# Side-chain substitutions in an antibody Fv modelled against a gammaproteobacterial transporter

The target is a protein from Gammaproteobacteria annotated as a transporter, and the sequence used may represent a single domain. The site comprises a helical surface and an adjoining loop rich in lysine and glycine.

Target sequence: MAQSDVTKEEKYAGIEITVNVNQASAQELADLLSGVGIKKAEAIIEYRKQNGDFKNADDLVNVKGIGSATLEKNRERIEL

Starting Fv: VH: DVQLQESGPGLVKPSQSLSLTCTVTGYSITSVAFWNWIRQFPGNELEWMGYINSVGYTLYNPSLKSRISITRDTSKNQFFLQLNPVTTEDTATYYCARDTNDNGGFDYWGQGTLVTVSA VL: DIKMTQSPSLMSASPGEKVTMTCSASSSIDYVYWYQQKPRSSPKPWIYLTSNLASGVPARFSGSGSGTSYSLTISSMEAEDAATYYCQQDDGITMTFGAGTKLEIK

Predicted starting complex, target first:
Amino acid sequence: MAQSDVTKEEKYAGIEITVNVNQASAQELADLLSGVGIKKAEAIIEYRKQNGDFKNADDLVNVKGIGSATLEKNRERIEL
Amino acid sequence: DVQLQESGPGLVKPSQSLSLTCTVTGYSITSVAFWNWIRQFPGNELEWMGYINSVGYTLYNPSLKSRISITRDTSKNQFFLQLNPVTTEDTATYYCARDTNDNGGFDYWGQGTLVTVSA
Amino acid sequence: DIKMTQSPSLMSASPGEKVTMTCSASSSIDYVYWYQQKPRSSPKPWIYLTSNLASGVPARFSGSGSGTSYSLTISSMEAEDAATYYCQQDDGITMTFGAGTKLEIK
């Protein structure tokens, strides 16, 4: 009901927001990927440290906590 | 239907290596999933030990990191636990379990195998 | 690591009683998972993503919570519900279980 001055949806309305999953920090991933909190973002970082860069967005499902629904929700936001 | 079955020696001496096999039927271990080892101590406490995923990436509980290895043989649809060295504190029932990202949680478990570490 | 604290460690309920047990996380988490375990059996998935019942779980069970505080509720205790219940969190890096709540029938 009551909100701060601006909701997240209002703040980003009309702006195409993307994030590079091979370069972004955990905080950037958590801020920009829907359904990805800081812990799941840290899991993405840990995965890419051990396996190297992601080669396509579909590879994200190999990270614990990033399922098909989360991937599809964010697909257009993901850069490599 | 998906089934998991643990196998291996039930008695291991301290300072030796514990080796267990999980045999999976009804689902390929190279399909998207996470293949876990979980143990339950005599006091019934559960501990997640680690997993190997569908592409061979492993993640281990930090408390076990220096002693644990999880590997797989995709041609036999099996994955393995090695814990080395063991002490009597490693006496537990060992389970293998599947997890997927879509719902999370451990949706299939093996029946468990008791491993006793005793001199 | 996120610690999961279950309370109480042991409880009893008569048939028909409402049962509630709790699971607290040492820091905020998104979801919990619950497992039912009976003697000589492996844990069974019971509730996933905080509030969704696993296949075959009776409708008298429910899960709720957010942040650091979660609960499993049985609206009307039945003898078959006597078991140990474990909660579990998954933060993408580690997975931890609570110590369990043992539920007995009076």

All structures and binding outcomes described here come from computational prediction, not from measurement. Residues are numbered sequentially along each chain, rather than by an antibody scheme. Binder residues are marked VH or VL, and unmarked residues belong to the target.

Initially, CDR-H1, CDR-H3 and CDR-L3 surround target residues Val61 to Gly67, while CDR-H2 and CDR-L3 also reach the helical surface between Lys39 and Asn51. Each trial modifies the best design so far, called the reference, and is compared with it. Substitutions are carried forward only where stated.

## Trial 1

VH Asn101→Val replaces a CDR-H3 residue that hydrogen-bonds to the backbone of Val61, Val63, Gly65 and Ile66 and packs along Lys64 to Gly67. Predicted binding is much weaker. The model finds no reliable pose, probably because a valine side chain cannot supply those hydrogen bonds.

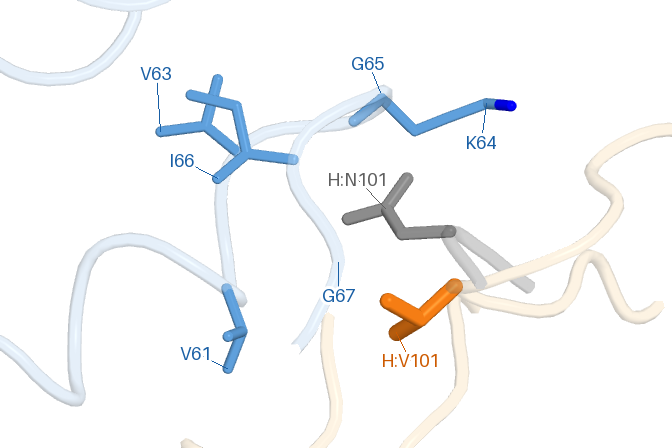
VH Asn101→Val beside Val61 and Val63 to Gly67, with the old side chain gray, the new one orange and target residues blue. The close-ups each come from a single predicted structure, whose polar contacts are dashed; a bond that most other predictions lack is treated as absent in the text.

## Trial 2

VH Asn101→Gln/VL Asp91→Tyr/VL Gly92→Leu alters the same asparagine and two CDR-L3 residues: VL Asp91 rests against Lys39, and VL Gly92 grazes Ala43 and Lys64. Computed binding goes down sharply. No dependable pose emerges. Glutamine's extra methylene may misplace the amide, although the VL substitutions could also be responsible.

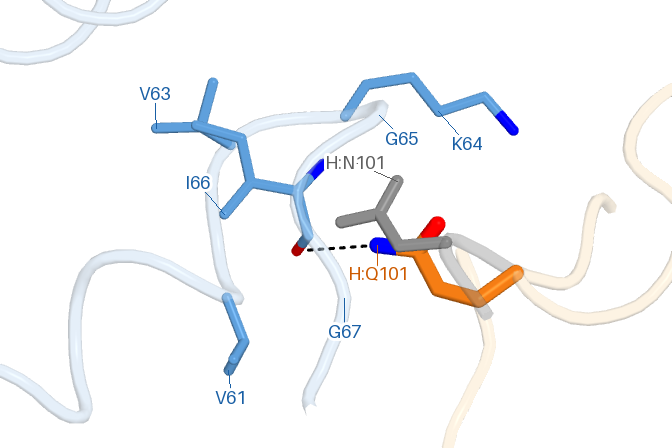
VH Asn101→Gln with Val61 and Val63 to Gly67.

## Trial 3

VH Asn101→Asp puts a carboxylate of similar shape in place of the amide bonded to the target loop. Predicted binding is reduced. The aspartate only brushes Lys64 to Gly67, the hydrogen bonds disappear, and VL Asp91 loses its packing against Lys39. Shape alone seems insufficient, as aspartate cannot donate hydrogen bonds to backbone carbonyls.

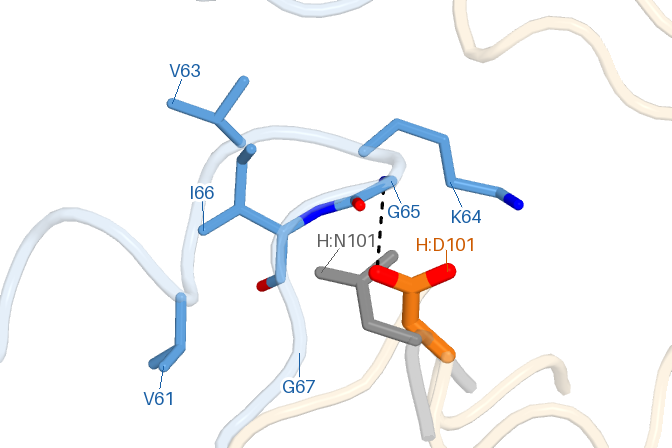
VH Asn101→Asp next to Val61 and Val63 to Gly67.

## Trial 4

In VH Val32→Phe/VH Ser54→Gln/VL Ile93→Asn, the original residues respectively contact Val61, hydrogen-bond to Asn62, and pack against Glu42 and Ala43. The variant is less likely to bind, by the model. Both new VH residues preserve their contacts, but VL Asn93 hardly reaches the helix, and VH Asn101 no longer packs along Gly65 to Gly67. Either loss could contribute.

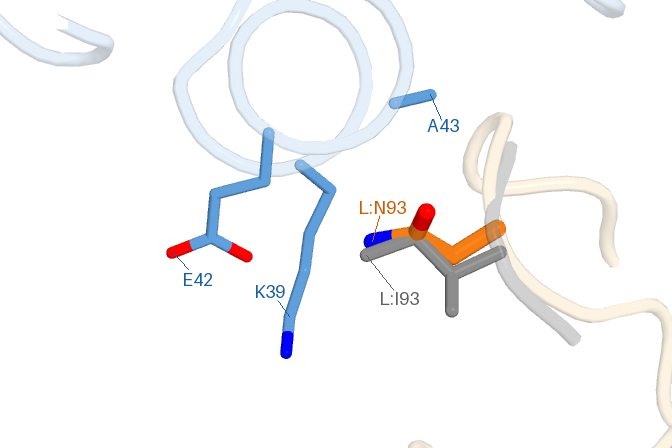
VL Ile93→Asn with Lys39, Glu42 and Ala43.

## Trial 5

VH Thr58→Glu changes a CDR-H2 residue in marginal contact with Gln50. Predicted binding is improved, and the variant becomes the reference. The glutamate is just as peripheral, so direct contacts do not explain the gain.

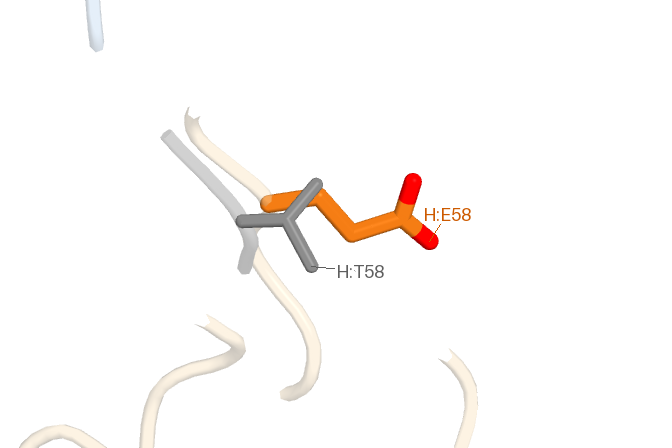
VH Thr58→Glu, with no target residue near enough to be drawn.

## Trial 6

VH Phe34→Arg/VH Tyr51→His/VH Asp102→Ser removes a CDR-H1 ring lying against Asn62, Val63 and Lys64, along with residues that skim Lys64 and Ser68, respectively. The combination is predicted to be severely damaging. The complex cannot be modelled with confidence. Arginine may be repelled by Lys64, but its effect is not isolated.

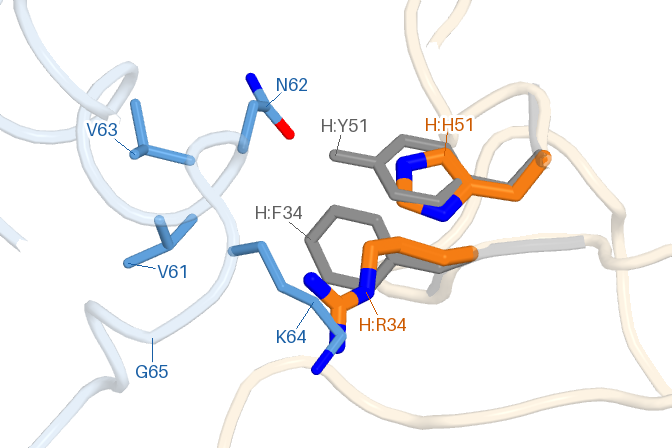
VH Phe34→Arg/VH Tyr51→His, laid onto the reference pose, with Val61 to Gly65.

## Trial 7

VH Asp99→Ala/VL Gly92→Tyr/VL Ile93→Thr replaces a CDR-H3 aspartate salt-bridged to Lys64, a glycine grazing Ala43 and Lys64, and an isoleucine now barely reaching Lys39 and Glu42. Predicted binding is much stronger, and all three substitutions enter the reference.

VL Tyr92 packs against Lys39, Lys40, Lys64 and Gly65, and VL Thr93 against Ala43, while VH Ala99 gives up the salt bridge. An aromatic ring suits the aliphatic stems of lysines, and the added packing plausibly outweighs the lost charge pair.

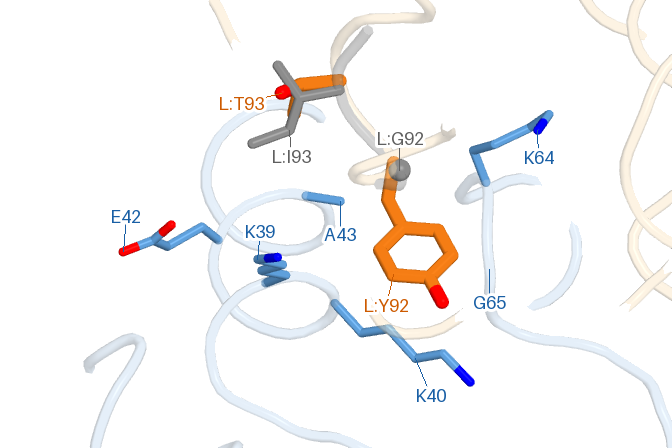
VL Gly92→Tyr/VL Ile93→Thr among Lys39, Lys40, Glu42, Ala43, Lys64 and Gly65.

## Trial 8

VH Phe34→Arg/VL Ile29→Trp/VL Met95→Asp affects the ring against Asn62 to Lys64, a CDR-L1 residue at the fringe of Lys39, and a CDR-L3 methionine against Lys64. By the model, this variant is far less likely to bind. Its placement is uncertain. Loss of nonpolar packing around Lys64 is one possible cause, and crowding by the tryptophan is another.

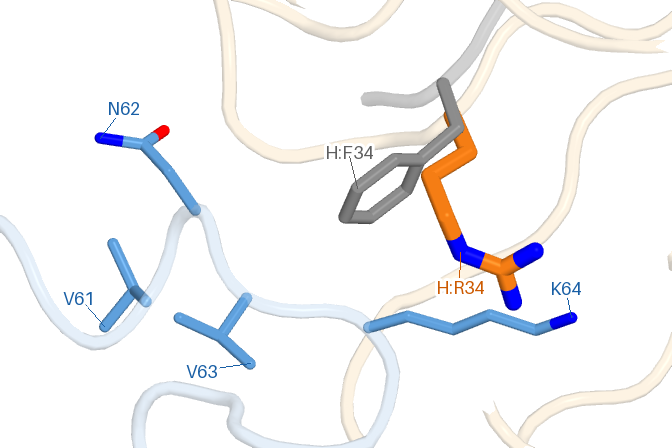
VH Phe34→Arg beside Val61 to Lys64.

## Trial 9

VL Tyr92→Gly restores the starting residue, removing the ring that contacts Lys39, Lys40, Lys64 and Gly65. Computed binding goes down steeply. Glycine makes only faint contact with Ala43 and Lys64. This single reversion indicates that the tyrosine supplies much of the gain in trial 7.

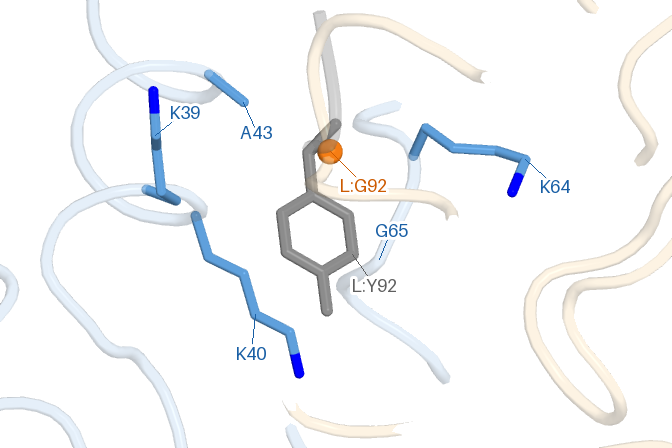
VL Tyr92→Gly with Lys39, Lys40, Ala43, Lys64 and Gly65.

## Trial 10

VH Val32→Leu/VH Phe34→Met/VL Ile29→Ser/VL Tyr92→Ser changes the contact with Val61, the ring against Asn62 to Lys64, a light contact with Lys39, and the ring among the lysines. Predicted binding is greatly reduced. No credible pose remains. Removing both aromatic neighbours of Lys64 is a likely cause, though the individual effects cannot be separated.

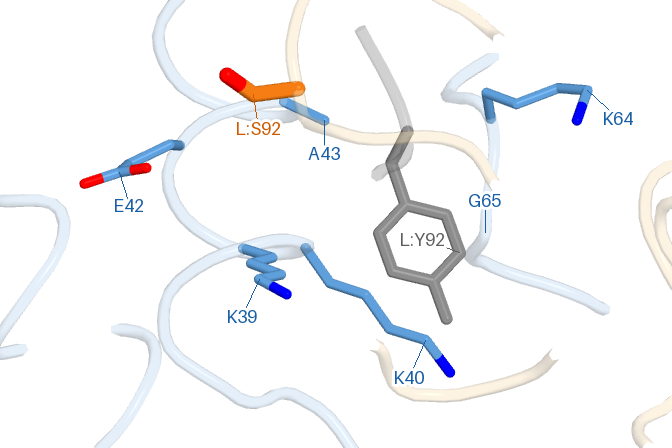
VL Tyr92→Ser, laid onto the reference pose, with Lys39, Lys40, Glu42, Ala43, Lys64 and Gly65.

## Trial 11

VH Asn101→Val is repeated in the current reference, where the asparagine still bonds to the loop backbone. The substitution is predicted to be highly damaging. This time a pose is obtained, with valine against Ile66 and Gly67 but without the hydrogen bonds. Nonpolar contact apparently cannot replace them, even with VL Tyr92 present.

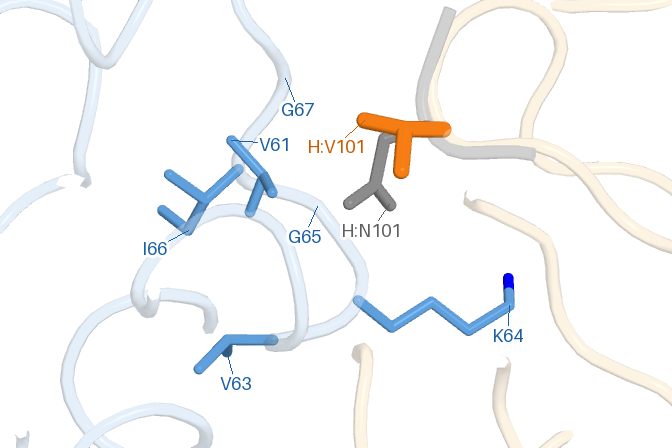
VH Asn101→Val alongside Val61 and Val63 to Gly67.

## Trial 12

VH Asn101→Tyr exchanges the small amide held against Val61 and Val63 to Gly67 for a phenol. Predicted binding is far weaker. The model does not settle on a pose. Tyrosine can donate a hydrogen bond, but it is probably too long and bulky to do so within this loop.

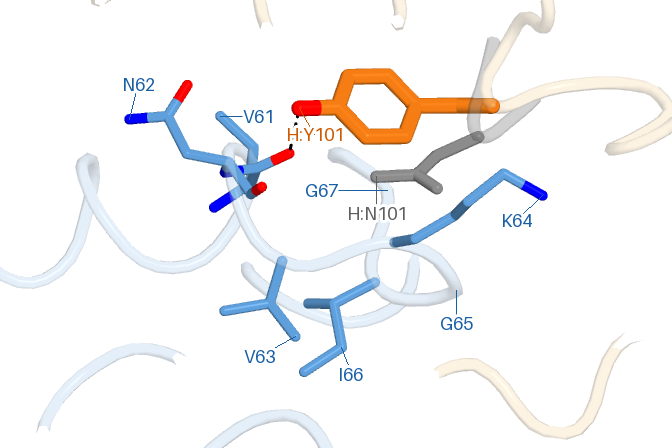
VH Asn101→Tyr with Val61 to Gly67.

## Trial 13

VH Phe34→Ile/VH Asn53→Leu/VH Tyr57→Gly removes the ring against Asn62 to Lys64, a CDR-H2 hydrogen bond to the Asn62 backbone, and a CDR-H2 ring lying on Tyr47, Gln50 and Asn51. Computed binding goes down markedly.

The pose shifts: VH Ile34 retains only Lys64, VH Leu53 meets Asn62 and Lys64, and the VH Gly57 backbone bonds to Asn62. The VH Glu58 backbone now bonds to Asn51, and VH Leu59 packs against Tyr47 and Gln50. However, VH Val55 leaves Asn62, and VH Asn101 loses its bonds to Val61 and Val63. The new contacts seem not to compensate for the loosened hold on the loop.

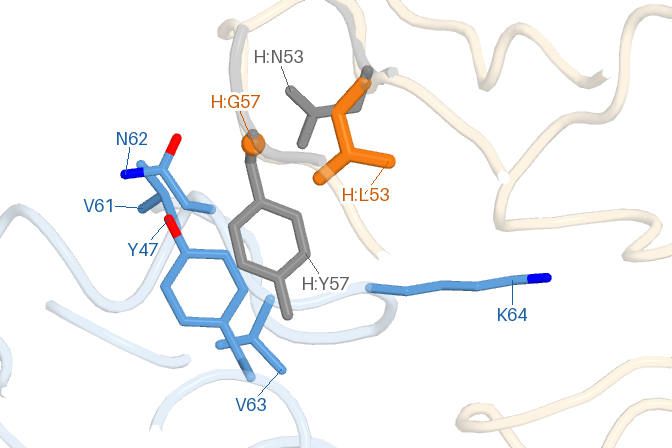
VH Tyr57→Gly/VH Asn53→Leu, with the old binder laid onto the new pose, near Tyr47 and Val61 to Lys64.

## Trial 14

VH Tyr57→Met/VL Asp30→His/VL Asp91→Glu/VL Tyr92→Val replaces the ring on Tyr47, Gln50 and Asn51, a residue without stable contacts, one grazing Lys39, and the ring among the lysines. The model rates this variant much less likely to bind. It has no well-defined pose. Losing VL Tyr92 could suffice, so the effect of VH Met57 remains unresolved.

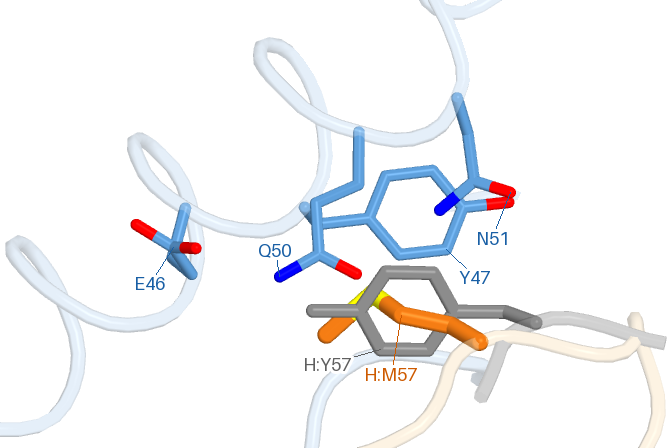
VH Tyr57→Met with Glu46, Tyr47, Gln50 and Asn51.

## Trial 15

VH Tyr51→Gln/VH Asn53→His/VH Ser54→Asp/VH Asn101→Ile alters a slight contact with Lys64, two hydrogen-bond partners of Asn62, and the amide bonded to the loop backbone. Predicted binding is drastically reduced. The Fv is not reliably placed. Isoleucine, like valine, lacks a side-chain donor, which may account for the result regardless of the CDR-H2 substitutions.

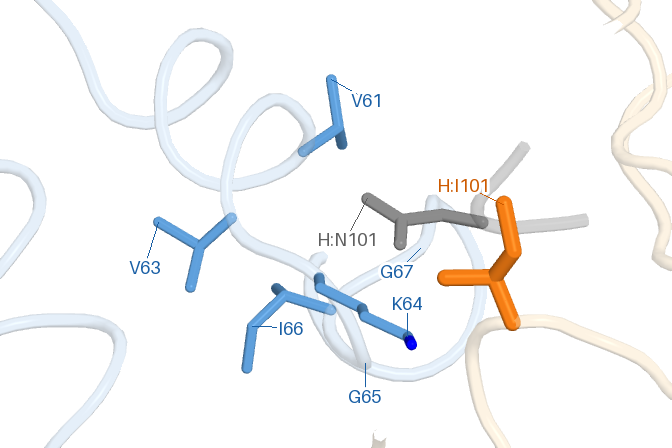
VH Asn101→Ile beside Val61 and Val63 to Gly67.

## Trial 16

VL Tyr92→Asp substitutes a negative charge for the ring packed against Lys39, Lys40, Lys64 and Gly65. Predicted binding is very much weaker. The aspartate scarcely contacts Lys39 and forms no salt bridge, although VH Asp102 gains hydrogen bonds to Ser68. Together with the glycine result, this suggests that the position needs a broad packing surface more than a complementary charge.

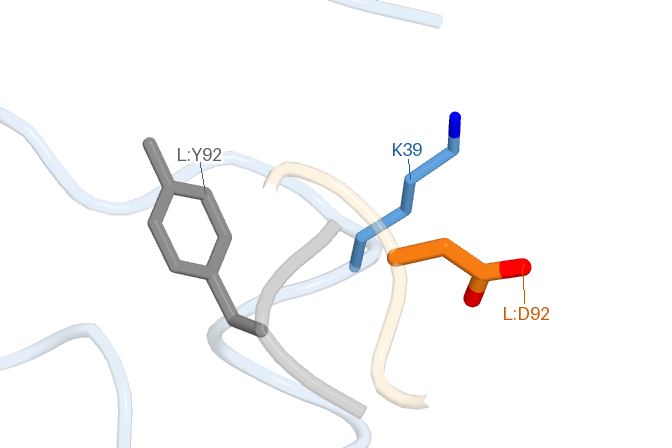
VL Tyr92→Asp near Lys39, with the old binder laid onto the new pose.

## Trial 17

VH Val32→Lys/VH Leu59→Gln/VH Asn103→Asp/VH Gly104→Tyr changes the residue against Val61, one skimming Glu46 and Gln50, and two CDR-H3 residues without stable target contacts. The set is predicted to be advantageous and is adopted into the reference. VH Lys32 still packs against Val61, presumably through its aliphatic stem, while VH Gln59 stays peripheral and the other two make no lasting contact. The contacts do not explain the gain, and no single substitution can be credited.

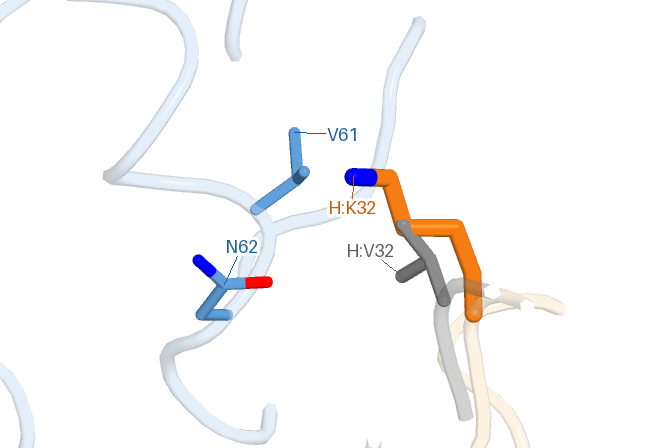
VH Val32→Lys with Val61 and Asn62.

## Trial 18

VH Asn53→His/VH Gln59→Ile/VH Asn101→Ser/VL Asp30→Tyr replaces the hydrogen-bond partner of the Asn62 backbone, a residue skimming Glu46 and Gln50, the loop-binding amide, and a residue now grazing Lys39. Computed binding goes down by a wide margin. No trustworthy pose is found. Serine may be too short to reproduce the asparagine's hydrogen bonds, though the other substitutions may contribute.

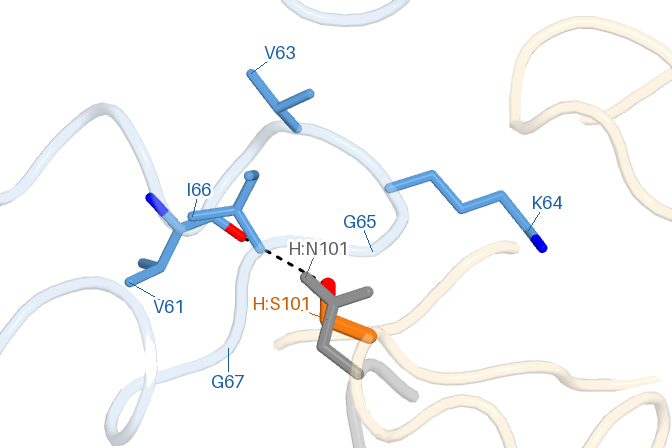
VH Asn101→Ser with Val61 and Val63 to Gly67.

## Final design

The best design is that of trial 17, which also carries the substitutions of trials 5 and 7. Its predicted binding is much stronger than that of the starting Fv, and its interface is modelled with confidence.

Final Fv: VH: DVQLQESGPGLVKPSQSLSLTCTVTGYSITSKAFWNWIRQFPGNELEWMGYINSVGYEQYNPSLKSRISITRDTSKNQFFLQLNPVTTEDTATYYCARATNDDYGFDYWGQGTLVTVSA VL: DIKMTQSPSLMSASPGEKVTMTCSASSSIDYVYWYQQKPRSSPKPWIYLTSNLASGVPARFSGSGSGTSYSLTISSMEAEDAATYYCQQDDYTTMTFGAGTKLEIK

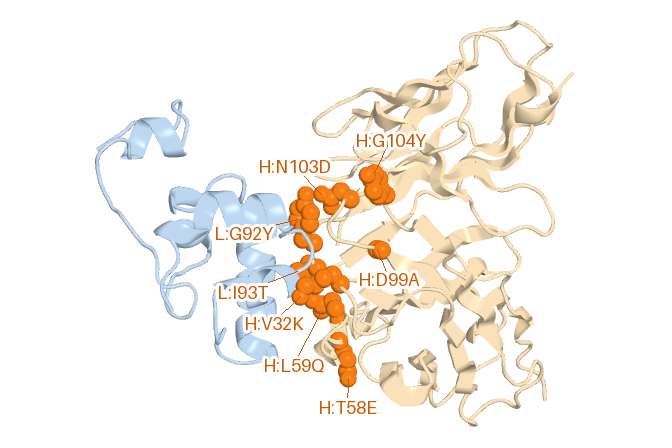
The final complex, with the target pale blue, the binder pale orange and side chains that differ from the start as orange spheres.

## What the predictions favor

Single substitutions support two positions most clearly. At VH 101, the predictions favor asparagine, a compact amide that hydrogen-bonds to the backbone from Val61 to Ile66. At VL 92, they favor tyrosine, whose ring packs against Lys39, Lys40, Lys64 and Gly65.

Around these, the preferred design surrounds Lys64 with nonpolar surface from VH Phe34 and VL Met95 and keeps a salt bridge from VL Asp90, while dispensing with that from VH Asp99. VH Asn53 bonds to the Asn62 backbone, and VH Tyr57 covers Tyr47, Gln50 and Asn51, also hydrogen-bonding to Gln50. These roles rest on modelled contacts and combined substitutions and are less certain.

The predictions argue against nonpolar, acidic or bulky residues at VH 101, against small residues at VL 92 even when their charge complements the lysines, and against combinations that remove the rings at VH 34 or VH 57. Peripheral positions such as VH 58 leave room for predicted gains, although contacts alone do not reveal which side chains will help.